Side-chain swaps in a minibinder for a TetR/AcrR family regulator

The target is a TetR/AcrR family transcriptional regulator from Streptosporangiaceae.

Target sequence: MEQLVEVAVRLVLEDMLPDELPMLAAEALARGVDSPALRELAGLFSHEVRESRDLFHQAMEELGSPVPDVEEARPRMMAVVARRALRGEMSLPSAAHGVYWQSCYISTSRPSRTEIMMAFLSLQTAWEDHPEKRAQIEEHIRAAMRRLLEELEGPARTP

Starting binder sequence: SFFDLFKDYLPDLADRFKDVFKRFKEYAKKHGLDPSSVLREHRQLIARAQLEDEARERFLKAMDEAEEILKQ

A model of the two together, with the target as the first chain:
């Protein structure tokens, strides 16, 4: 289920192609995630891209996790990238690059938007320029990723 | 704070900012972002930050050079 939520975010942001959806649906069914539209999607050929997209949206509705709009998807994508980087599933400089570019598109009213942009731009640039310090810079990228998740997922509201 | 996590890297970014901004300008044009607005946001952050005066001046100068790229 978490994997499909990430797929939904990537699809909305055009970070993946819909021709992958039938295979991803079949993999989700094998894991026990099931819906009528998901079963239909798994049976499509990869070139049936319009129907795949429509069935994926329907499947996500059936599973109780509607596909987000673009504005909602961008901070979710930043959180996905941060978590993958912290789990060692992405290189830290690639994750910093990805977070920087998504942060350019988020609402200008979001707190810390500009600090987020500057943090990941400066850390990625430093990583590129200082191969002898990469381990240290990577620890600073990890710290920035943890701080980012706090900003995106919020502290408790004050009374 | 976010700022404390990256402030020590700002001199490196200042030295690279013109080249970084050239790539950003091309990306922004392709994807509907306003590079002048983004540059203004970065300038405002640097102007308000608790930086040594020399570091702030270097970065603001780099941003002036980046702003000249927008005229091309």
């Amino acid at each position: 289920m978490e994997q499909l939520v990430e797929v939904a975010v990537r699809l909305v942001l055009e970070d993946m192609l819909p021709d992958e959806l039938p295979m991803l649906a079949a993999e989700a069914l094998a894991r026990g995630v099931d819906s009528p539209a998901l079963r239909e999607l798994a049976g499509l050929f990869s070139h049936e891209v319009r129907e795949s997209r429509d069935l994926f949206h329907q499947a996500m509705e059936e599973l109780g996790s509607p596909v987000p709009d673009v504005e909602e998807a961008r901070p979710r994508m930043m959180a996905v990238v941060a978590r993958r980087a912290l789990r060692g599933e992405m290189s830290l400089p690639s994750a910093a690059h990805g977070v920087y570019w998504q942060s350019c598109y988020i609402s200008t009213s979001r707190p810390s938007r500009t600090e987020i942009m500057m943090a990941f731009l400066s850390l990625q640039t430093a990583w590129e320029d200082h191969p002898e310090k990469r381990a240290q810079i990577e620890e600073h990228i990890r710290a920035a990723m943890r701080r980012l998740l706090e900003e995106l997922e919020g502290p408790a509201r004050t009374p | 704070s976010f700022f404390d996590l990256f402030k020590d890297y700002l001199p490196d970014l200042a030295d690279r900012f013109k080249d970084v901004f050239k790539r950003f300008k091309e990306y922004a044009k392709k994807h509907g972002l306003d590079p002048s607005s983004v540059l203004r946001e970065h300038r405002q952050l640097i102007a308000r930050a608790q930086l040594e005066d020399e570091a702030r001046e270097r970065f603001l100068k780099a941003m002036d050079e980046a702003e000249e790229i927008l005229k091309q």

All structures and outcomes here are computed rather than measured, and real binding may differ.

1. Problem: Is predicted binding preserved, improved or reduced following Leu45→Pro in the starting binder? Solution: Reduced. Leu45, in the binder's second helix, rests against the target's Thr114, Glu115 and Met118. Proline no longer reaches Glu115, and the binder's Glu41 loses its hydrogen bond to Thr114. Being short and lacking a backbone NH, proline probably both underfills the site and strains the helix. The starting design remains the current lead.

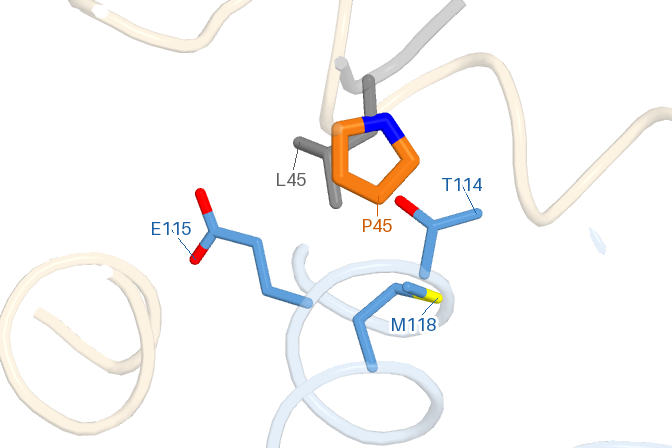
Leu45→Pro beside the target's Thr114, Glu115 and Met118, with the old side chain gray, the new one orange and target residues blue. In every panel, a dashed line is a polar contact in that particular model; only those that persist from model to model count as bonds in the text.

2. Problem: If the binder carried Leu5→His and Asp12→Glu, would its predicted binding get stronger? Solution: No, it would weaken. Both first-helix positions keep their target partners: Ala143, Ala144 and Arg147 for position 5, and a hydrogen bond with His130 for position 12. Farther away, the binder's Ile46 leaves the target's Met118. These contacts single out neither swap as the cause, and both are dropped.

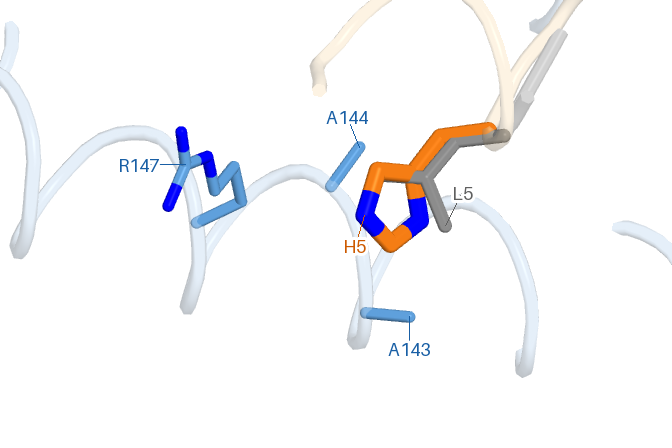
Leu5→His with the target's Ala143, Ala144 and Arg147.

3. Problem: How does the Leu33→Val candidate compare with the current lead in predicted affinity? Solution: It matches the lead closely. From the loop after the binder's first helix, valine touches the target's Cys104 and Tyr105 just as leucine does. A somewhat smaller hydrophobic side chain seems sufficient, but with no gain, Leu33 stays.

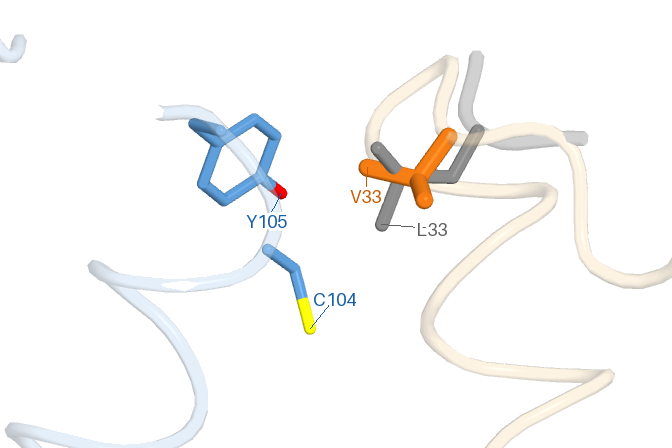
Leu33→Val with the target's Cys104 and Tyr105.

4. Problem: What is Ile46→Glu expected to do to binding? Solution: It impairs binding severely. Ile46, in the binder's second helix, lies against the target's Met118. With glutamate, the model cannot place the binder reliably, so there are no new contacts to interpret. Putting a charge against a greasy methionine is plausibly costly. The swap is discarded.

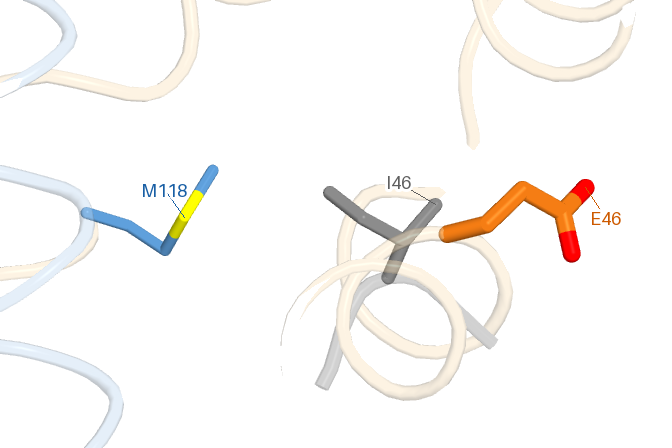
Ile46→Glu with the target's Met118.

5. Problem: Does Phe24→Tyr preserve, improve or reduce modelled binding? Solution: It reduces it. Phe24, in the binder's first helix, meets the target's Trp101. Tyrosine keeps that contact and also touches the target's Tyr100, but its hydroxyl forms no hydrogen bond across the interface. The longer side chain may crowd the site or bury a polar group without a partner. The lead keeps Phe24.

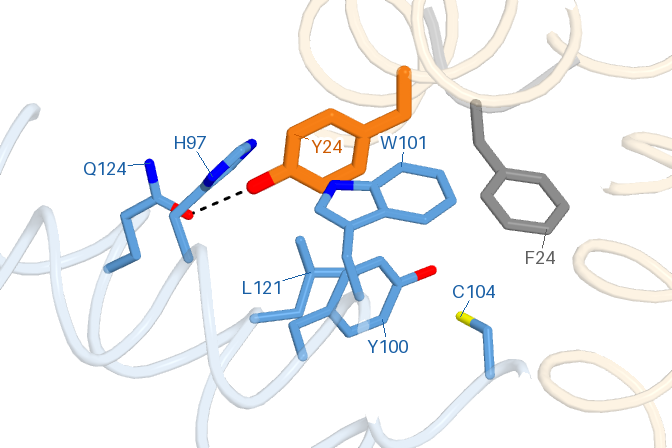
Phe24→Tyr among the target's His97, Tyr100, Trp101, Cys104, Leu121 and Gln124.

6. Problem: Would the binder be predicted to hold more tightly with Ile46→Leu? Solution: No, it would hold less tightly. Leucine is as large and about as hydrophobic as isoleucine, yet it has no consistent contact with the target, where isoleucine touches Met118. Shape appears to matter as well as greasiness, perhaps because isoleucine branches closer to the backbone. Ile46 stays.

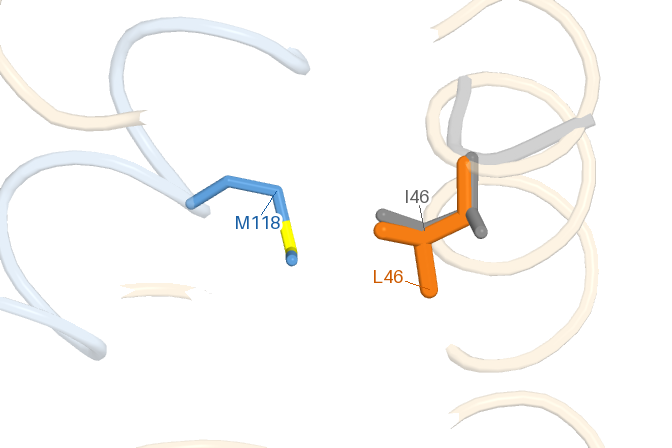
Ile46→Leu with the target's Met118.

7. Problem: Where does the Phe24→His candidate stand against the current lead in computed affinity? Solution: It outperforms the lead. Phenylalanine touches only the target's Trp101, whereas histidine nestles among Tyr100, Trp101, Cys104 and Tyr105 and hydrogen-bonds to both tyrosines. A compact ring with polar nitrogens seems to suit this site better than phenylalanine or tyrosine. Smaller shifts follow: the binder's Val20 reaches Tyr100, while its Leu33 leaves Cys104 and its Phe59 leaves Met118. This candidate becomes the current lead.

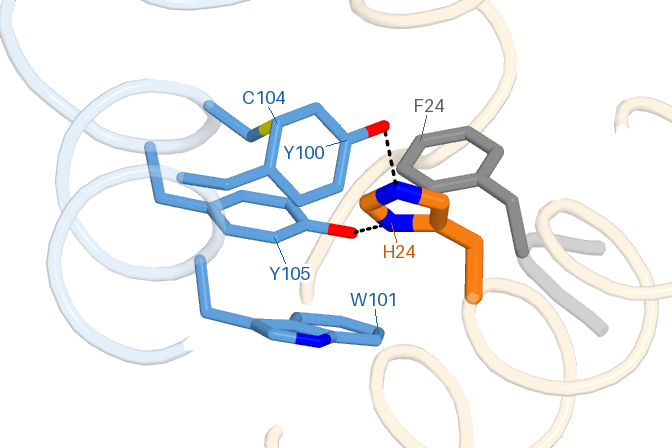
Phe24→His with the target's Tyr100, Trp101, Cys104 and Tyr105.

8. Problem: What do Phe3→Glu and Leu10→Tyr together do to predicted binding? Solution: They impair it. In the binder's first helix, Phe3 only grazes the target's Glu115, and Leu10 brushes Met118 and Ser122. Glu3 has no lasting target contact, and Tyr10 brushes Ser122 alone. Neighbouring contacts shuffle, with the binder's Leu5 and Phe6 losing the target's Ala143 and Ala119, respectively. Charge repulsion from Glu115 or disturbed packing within the binder could be responsible, but the swaps cannot be separated. Neither is kept.

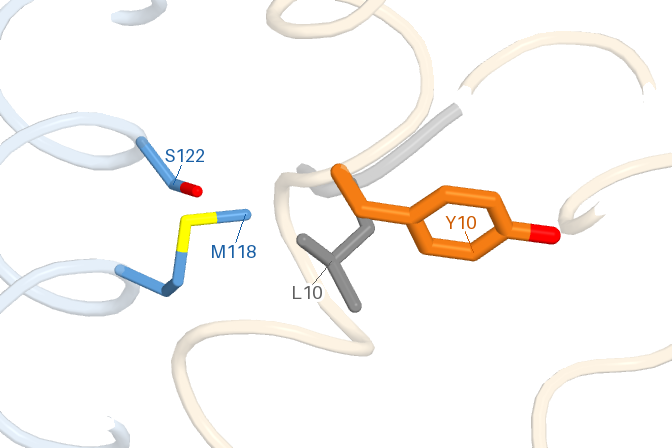
Leu10→Tyr with the target's Met118 and Ser122.

9. Problem: Is computed binding preserved, improved or reduced following Arg23→Leu and Asp34→Glu? Solution: Reduced. In the binder's first helix, leucine touches the target's Trp101 as arginine does. In the following loop, glutamate gives up aspartate's faint contact with the target's Tyr105. Arginine's positive charge may suit the tryptophan ring, but such small contact changes leave the cause open. The lead is unchanged.

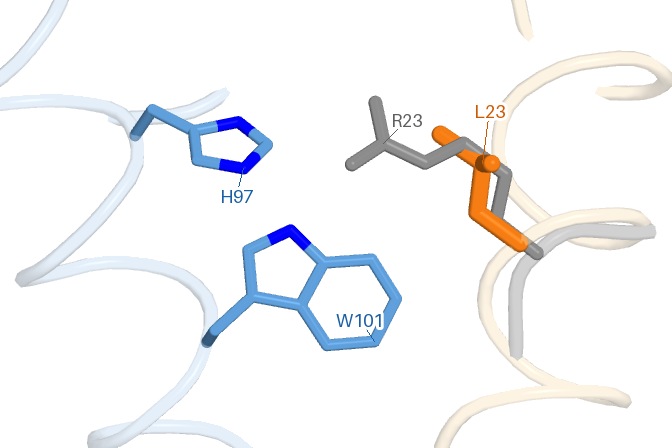
Arg23→Leu with the target's His97 and Trp101.

10. Problem: If the binder carried Leu45→Phe, would its modelled binding get stronger? Solution: Yes, it would. Phenylalanine meets the same target residues as leucine: Thr114, Glu115 and Met118. Meanwhile, the binder's Phe6 gains the target's Leu123, and its Phe2 loses Ser112. The broad ring probably covers this patch more fully, which also fits the poor showing of proline. Phe45 joins His24 in the current lead.

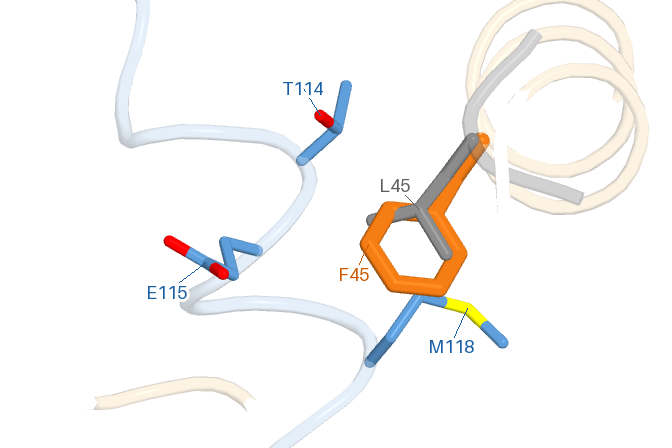
Leu45→Phe with the target's Thr114, Glu115 and Met118.

11. Problem: How does the Phe2→Tyr candidate compare with the current lead in expected affinity? Solution: The two are about level. At the binder's N-terminal end, Phe2 lies against the target's Glu115, Ile116, Ala119, Ala144 and Arg147. Tyrosine keeps these, adds Ser112, and hydrogen-bonds to Glu151 and the backbone of Leu148, while its own backbone bonds to Glu115. The binder's Ile46 slips off Met118. The new bonds may merely repay the cost of taking polar groups out of water. The swap is not adopted.

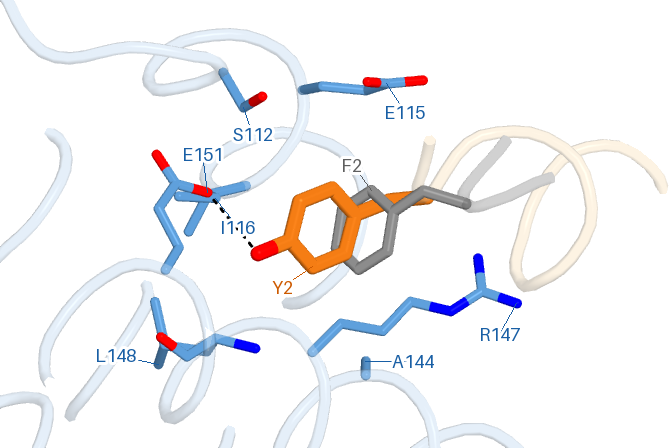
Phe2→Tyr with the target's Ser112, Glu115, Ile116, Ala144, Arg147, Leu148 and Glu151.

12. Problem: What effect on binding is predicted for Pro35→Glu with Glu41→Ile? Solution: They impair it. In the binder's second helix, Glu41 forms a salt bridge with the target's Arg113 and touches Thr114. Isoleucine touches Arg113 and Met117 but cannot pair with a charge. Glu35 loses proline's light contact with the target's Tyr105, and the binder's Ile46 leaves Met118. The missing salt bridge is a reasonable suspect, though removing proline from the start of the helix could also matter. Both swaps are dropped.

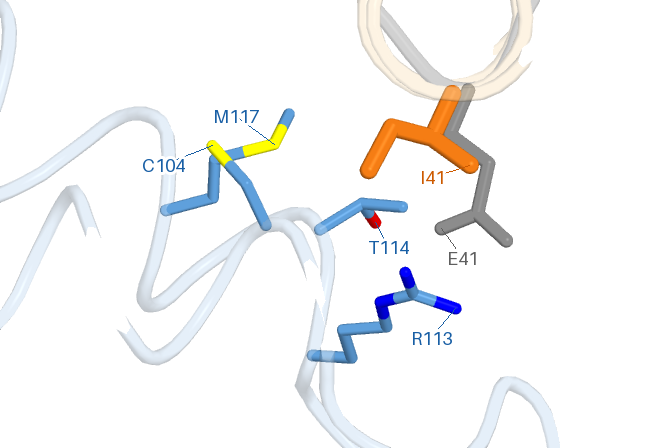
Glu41→Ile with the target's Cys104, Arg113, Thr114 and Met117.

13. Problem: Does Phe2→Val preserve, improve or reduce predicted binding? Solution: It preserves it. Valine keeps the target's Glu115 and Arg147 but loses Ile116, Ala119 and Ala144, and the binder's Ile46 again leaves Met118. The first helix may compensate, as its Leu5, Phe6 and Tyr9 gain contacts with the target's His140, Ser122 and Gln136, respectively. Position 2 seems tolerant of size, and the lead retains phenylalanine.

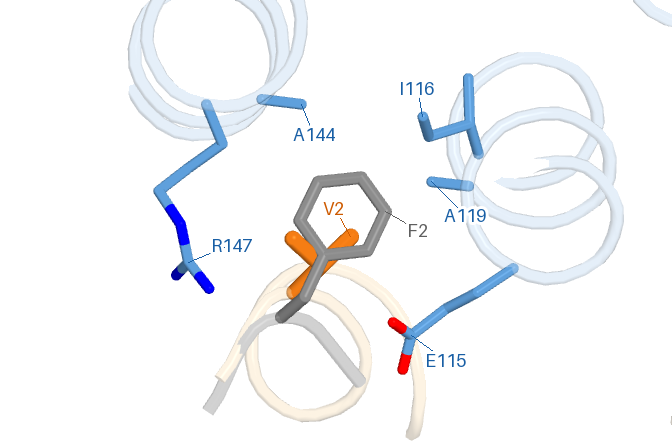
Phe2→Val with the target's Glu115, Ile116, Ala119, Ala144 and Arg147.

14. Problem: Would Arg48→Ser be expected to strengthen binding? Solution: No, binding would stay about the same. Arg48, in the binder's second helix, only skims the target's Thr114, and serine makes no regular contact. A position so marginal probably has little to lose. The binder's His31 gains a hydrogen bond to the target's Glu14 without evident benefit. Arg48 stays.

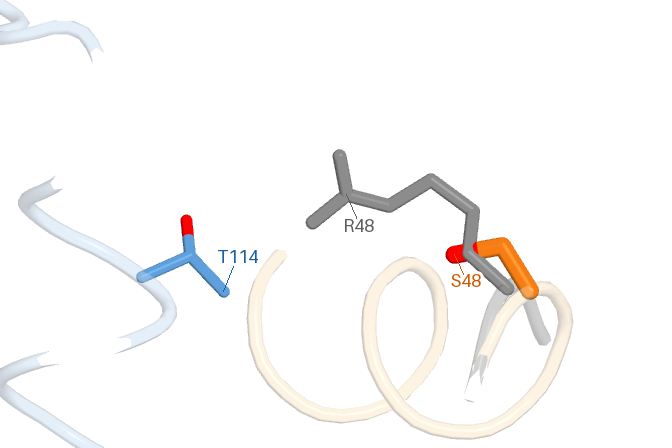
Arg48→Ser with the target's Thr114.

15. Problem: How does a candidate with Phe2→Tyr and Tyr27→Gln compare with the current lead in modelled affinity? Solution: It comes out ahead. Tyr2 keeps phenylalanine's contacts and hydrogen-bonds to the target's Glu151. Gln27, in the first helix, stays on the target's Trp101 but lets go of Tyr105, and the binder's His24 loses its hydrogen bond to Tyr100. Since Phe2→Tyr alone makes little difference to this same lead, the gain points to Gln27 or to the pairing, although the contacts do not show why. Both swaps are carried forward.

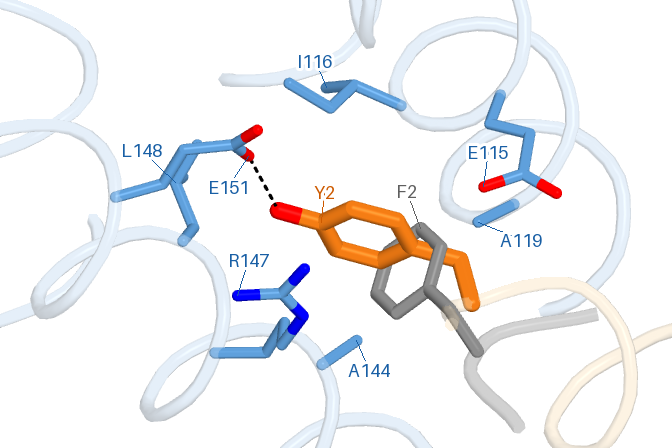
Phe2→Tyr with the target's Glu115, Ile116, Ala119, Ala144, Arg147, Leu148 and Glu151.

16. Problem: What does Leu33→Ala do to computed binding? Solution: It weakens it. In the current lead, this loop leucine touches the target's Trp101 and Tyr105, while alanine reaches only Tyr105. The binder's Val20 and Arg23 pick up contacts with Tyr100 and Trp101, apparently too little to compensate. Given that valine is tolerated in the starting design, the position seems to need more hydrophobic bulk than a methyl group. Leu33 stays.

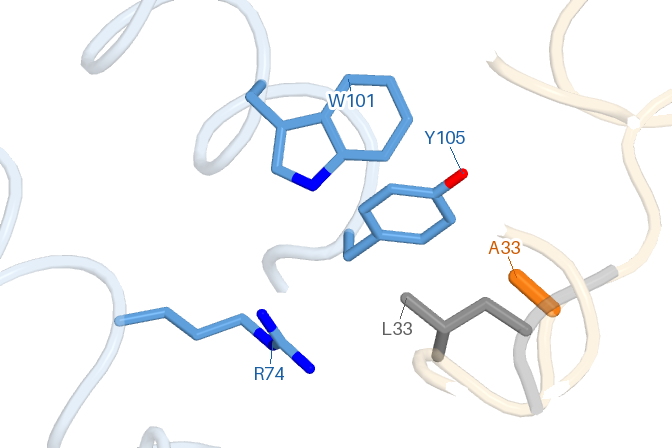
Leu33→Ala with the target's Arg74, Trp101 and Tyr105.

17. Problem: Is predicted binding preserved, improved or reduced following Leu5→His and His42→Gln? Solution: Improved. Leu5 touches the target's His140, Ala143 and Ala144, with a backbone hydrogen bond to His140; histidine gives up the alanines but still touches and bonds to His140. In the second helix, Gln42 keeps His42's hydrogen bond to the target's Tyr100 and its contacts with Met117 and Met118, but no longer presses on Tyr100. That may make room for the binder's His24, which regains its bond to this tyrosine. Neither swap can be credited alone, and His5 also appears in the weaker candidate 2. Both enter the current lead.

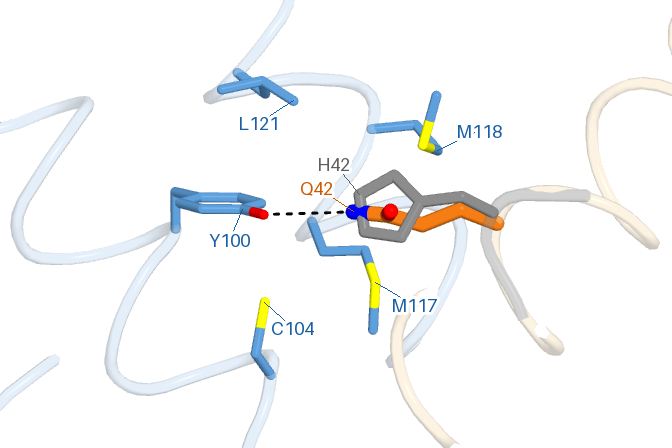
His42→Gln with the target's Tyr100, Cys104, Met117, Met118 and Leu121.

18. Problem: If the binder carried Phe6→Arg, would its predicted binding get stronger? Solution: No, it would stay about the same. Phe6, in the first helix, lies against the target's Glu115, Met118, Ala119 and Leu123, while arginine holds no stable contact with the target. The binder's Phe3 now touches Met118 and may partly stand in, but the contacts do not fully explain why so much packing can be spared. The lead keeps Phe6.

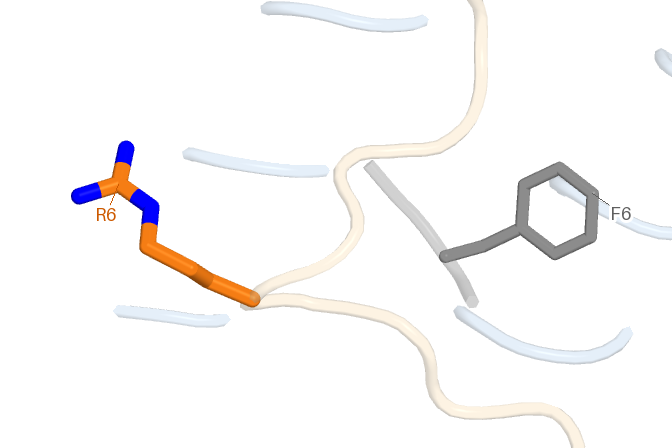
Phe6→Arg with the old binder laid onto the new pose and no target residue near enough to draw.

19. Problem: How does the Glu41→Asp candidate compare with the current lead in predicted affinity? Solution: It is a close match. The shorter aspartate keeps the salt bridge to the target's Arg113 but loses the hydrogen bond to Thr114. Together with the weaker candidate carrying isoleucine here, this suggests that charge matters more than reach. Glu41 stays.

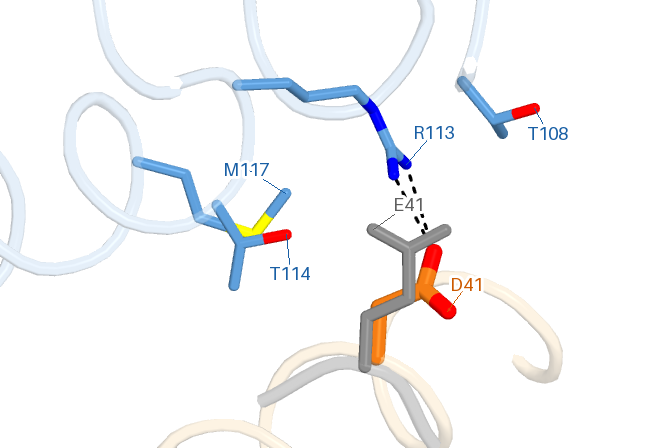
Glu41→Asp with the target's Thr108, Arg113, Thr114 and Met117.

The best design overall is candidate 17, which carries Phe2→Tyr, Leu5→His, Phe24→His, Tyr27→Gln, His42→Gln and Leu45→Phe. It is predicted to bind far better than the starting design, and its interface is modelled with confidence.

Final binder sequence: SYFDHFKDYLPDLADRFKDVFKRHKEQAKKHGLDPSSVLREQRQFIARAQLEDEARERFLKAMDEAEEILKQ

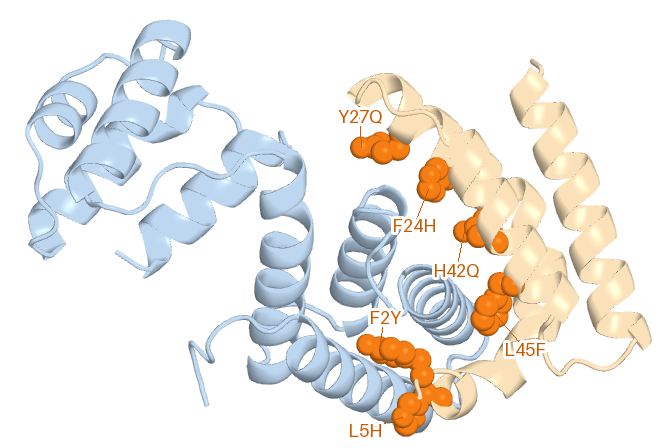
The whole final complex, with the target pale blue, the binder pale orange and side chains that differ from the start as orange spheres.

The predictions favor a binder that serves two neighbouring patches on this target. At the aromatic patch of the target's Tyr100, Trp101 and Tyr105, they favor a compact, hydrogen-bonding histidine at binder position 24, supported by leucine or valine at 33. Around the target's Met118, they favor a broad hydrophobic ring at 45 and isoleucine at 46, with an acidic residue at 41 to meet the target's Arg113. Tyr2 with Gln27, and His5 with Gln42, are favored as pairs.

The binder's first helix supplies much of the remaining interface. Its Tyr9, Leu13 and Val20 cover the target's surface around Leu121 to Ala126, its Asp12 bonds to His130, and its Arg16 pairs with Glu128 and Asp129, though none of these is varied alone. Binder positions 2, 6 and 48 appear more forgiving.

The predictions disfavor proline at 45, tyrosine at 24, alanine at 33, leucine at 46 and, most strongly, glutamate at 46. They favor side chains whose shape and polarity suit the site, since extra contacts alone do not reliably improve a design.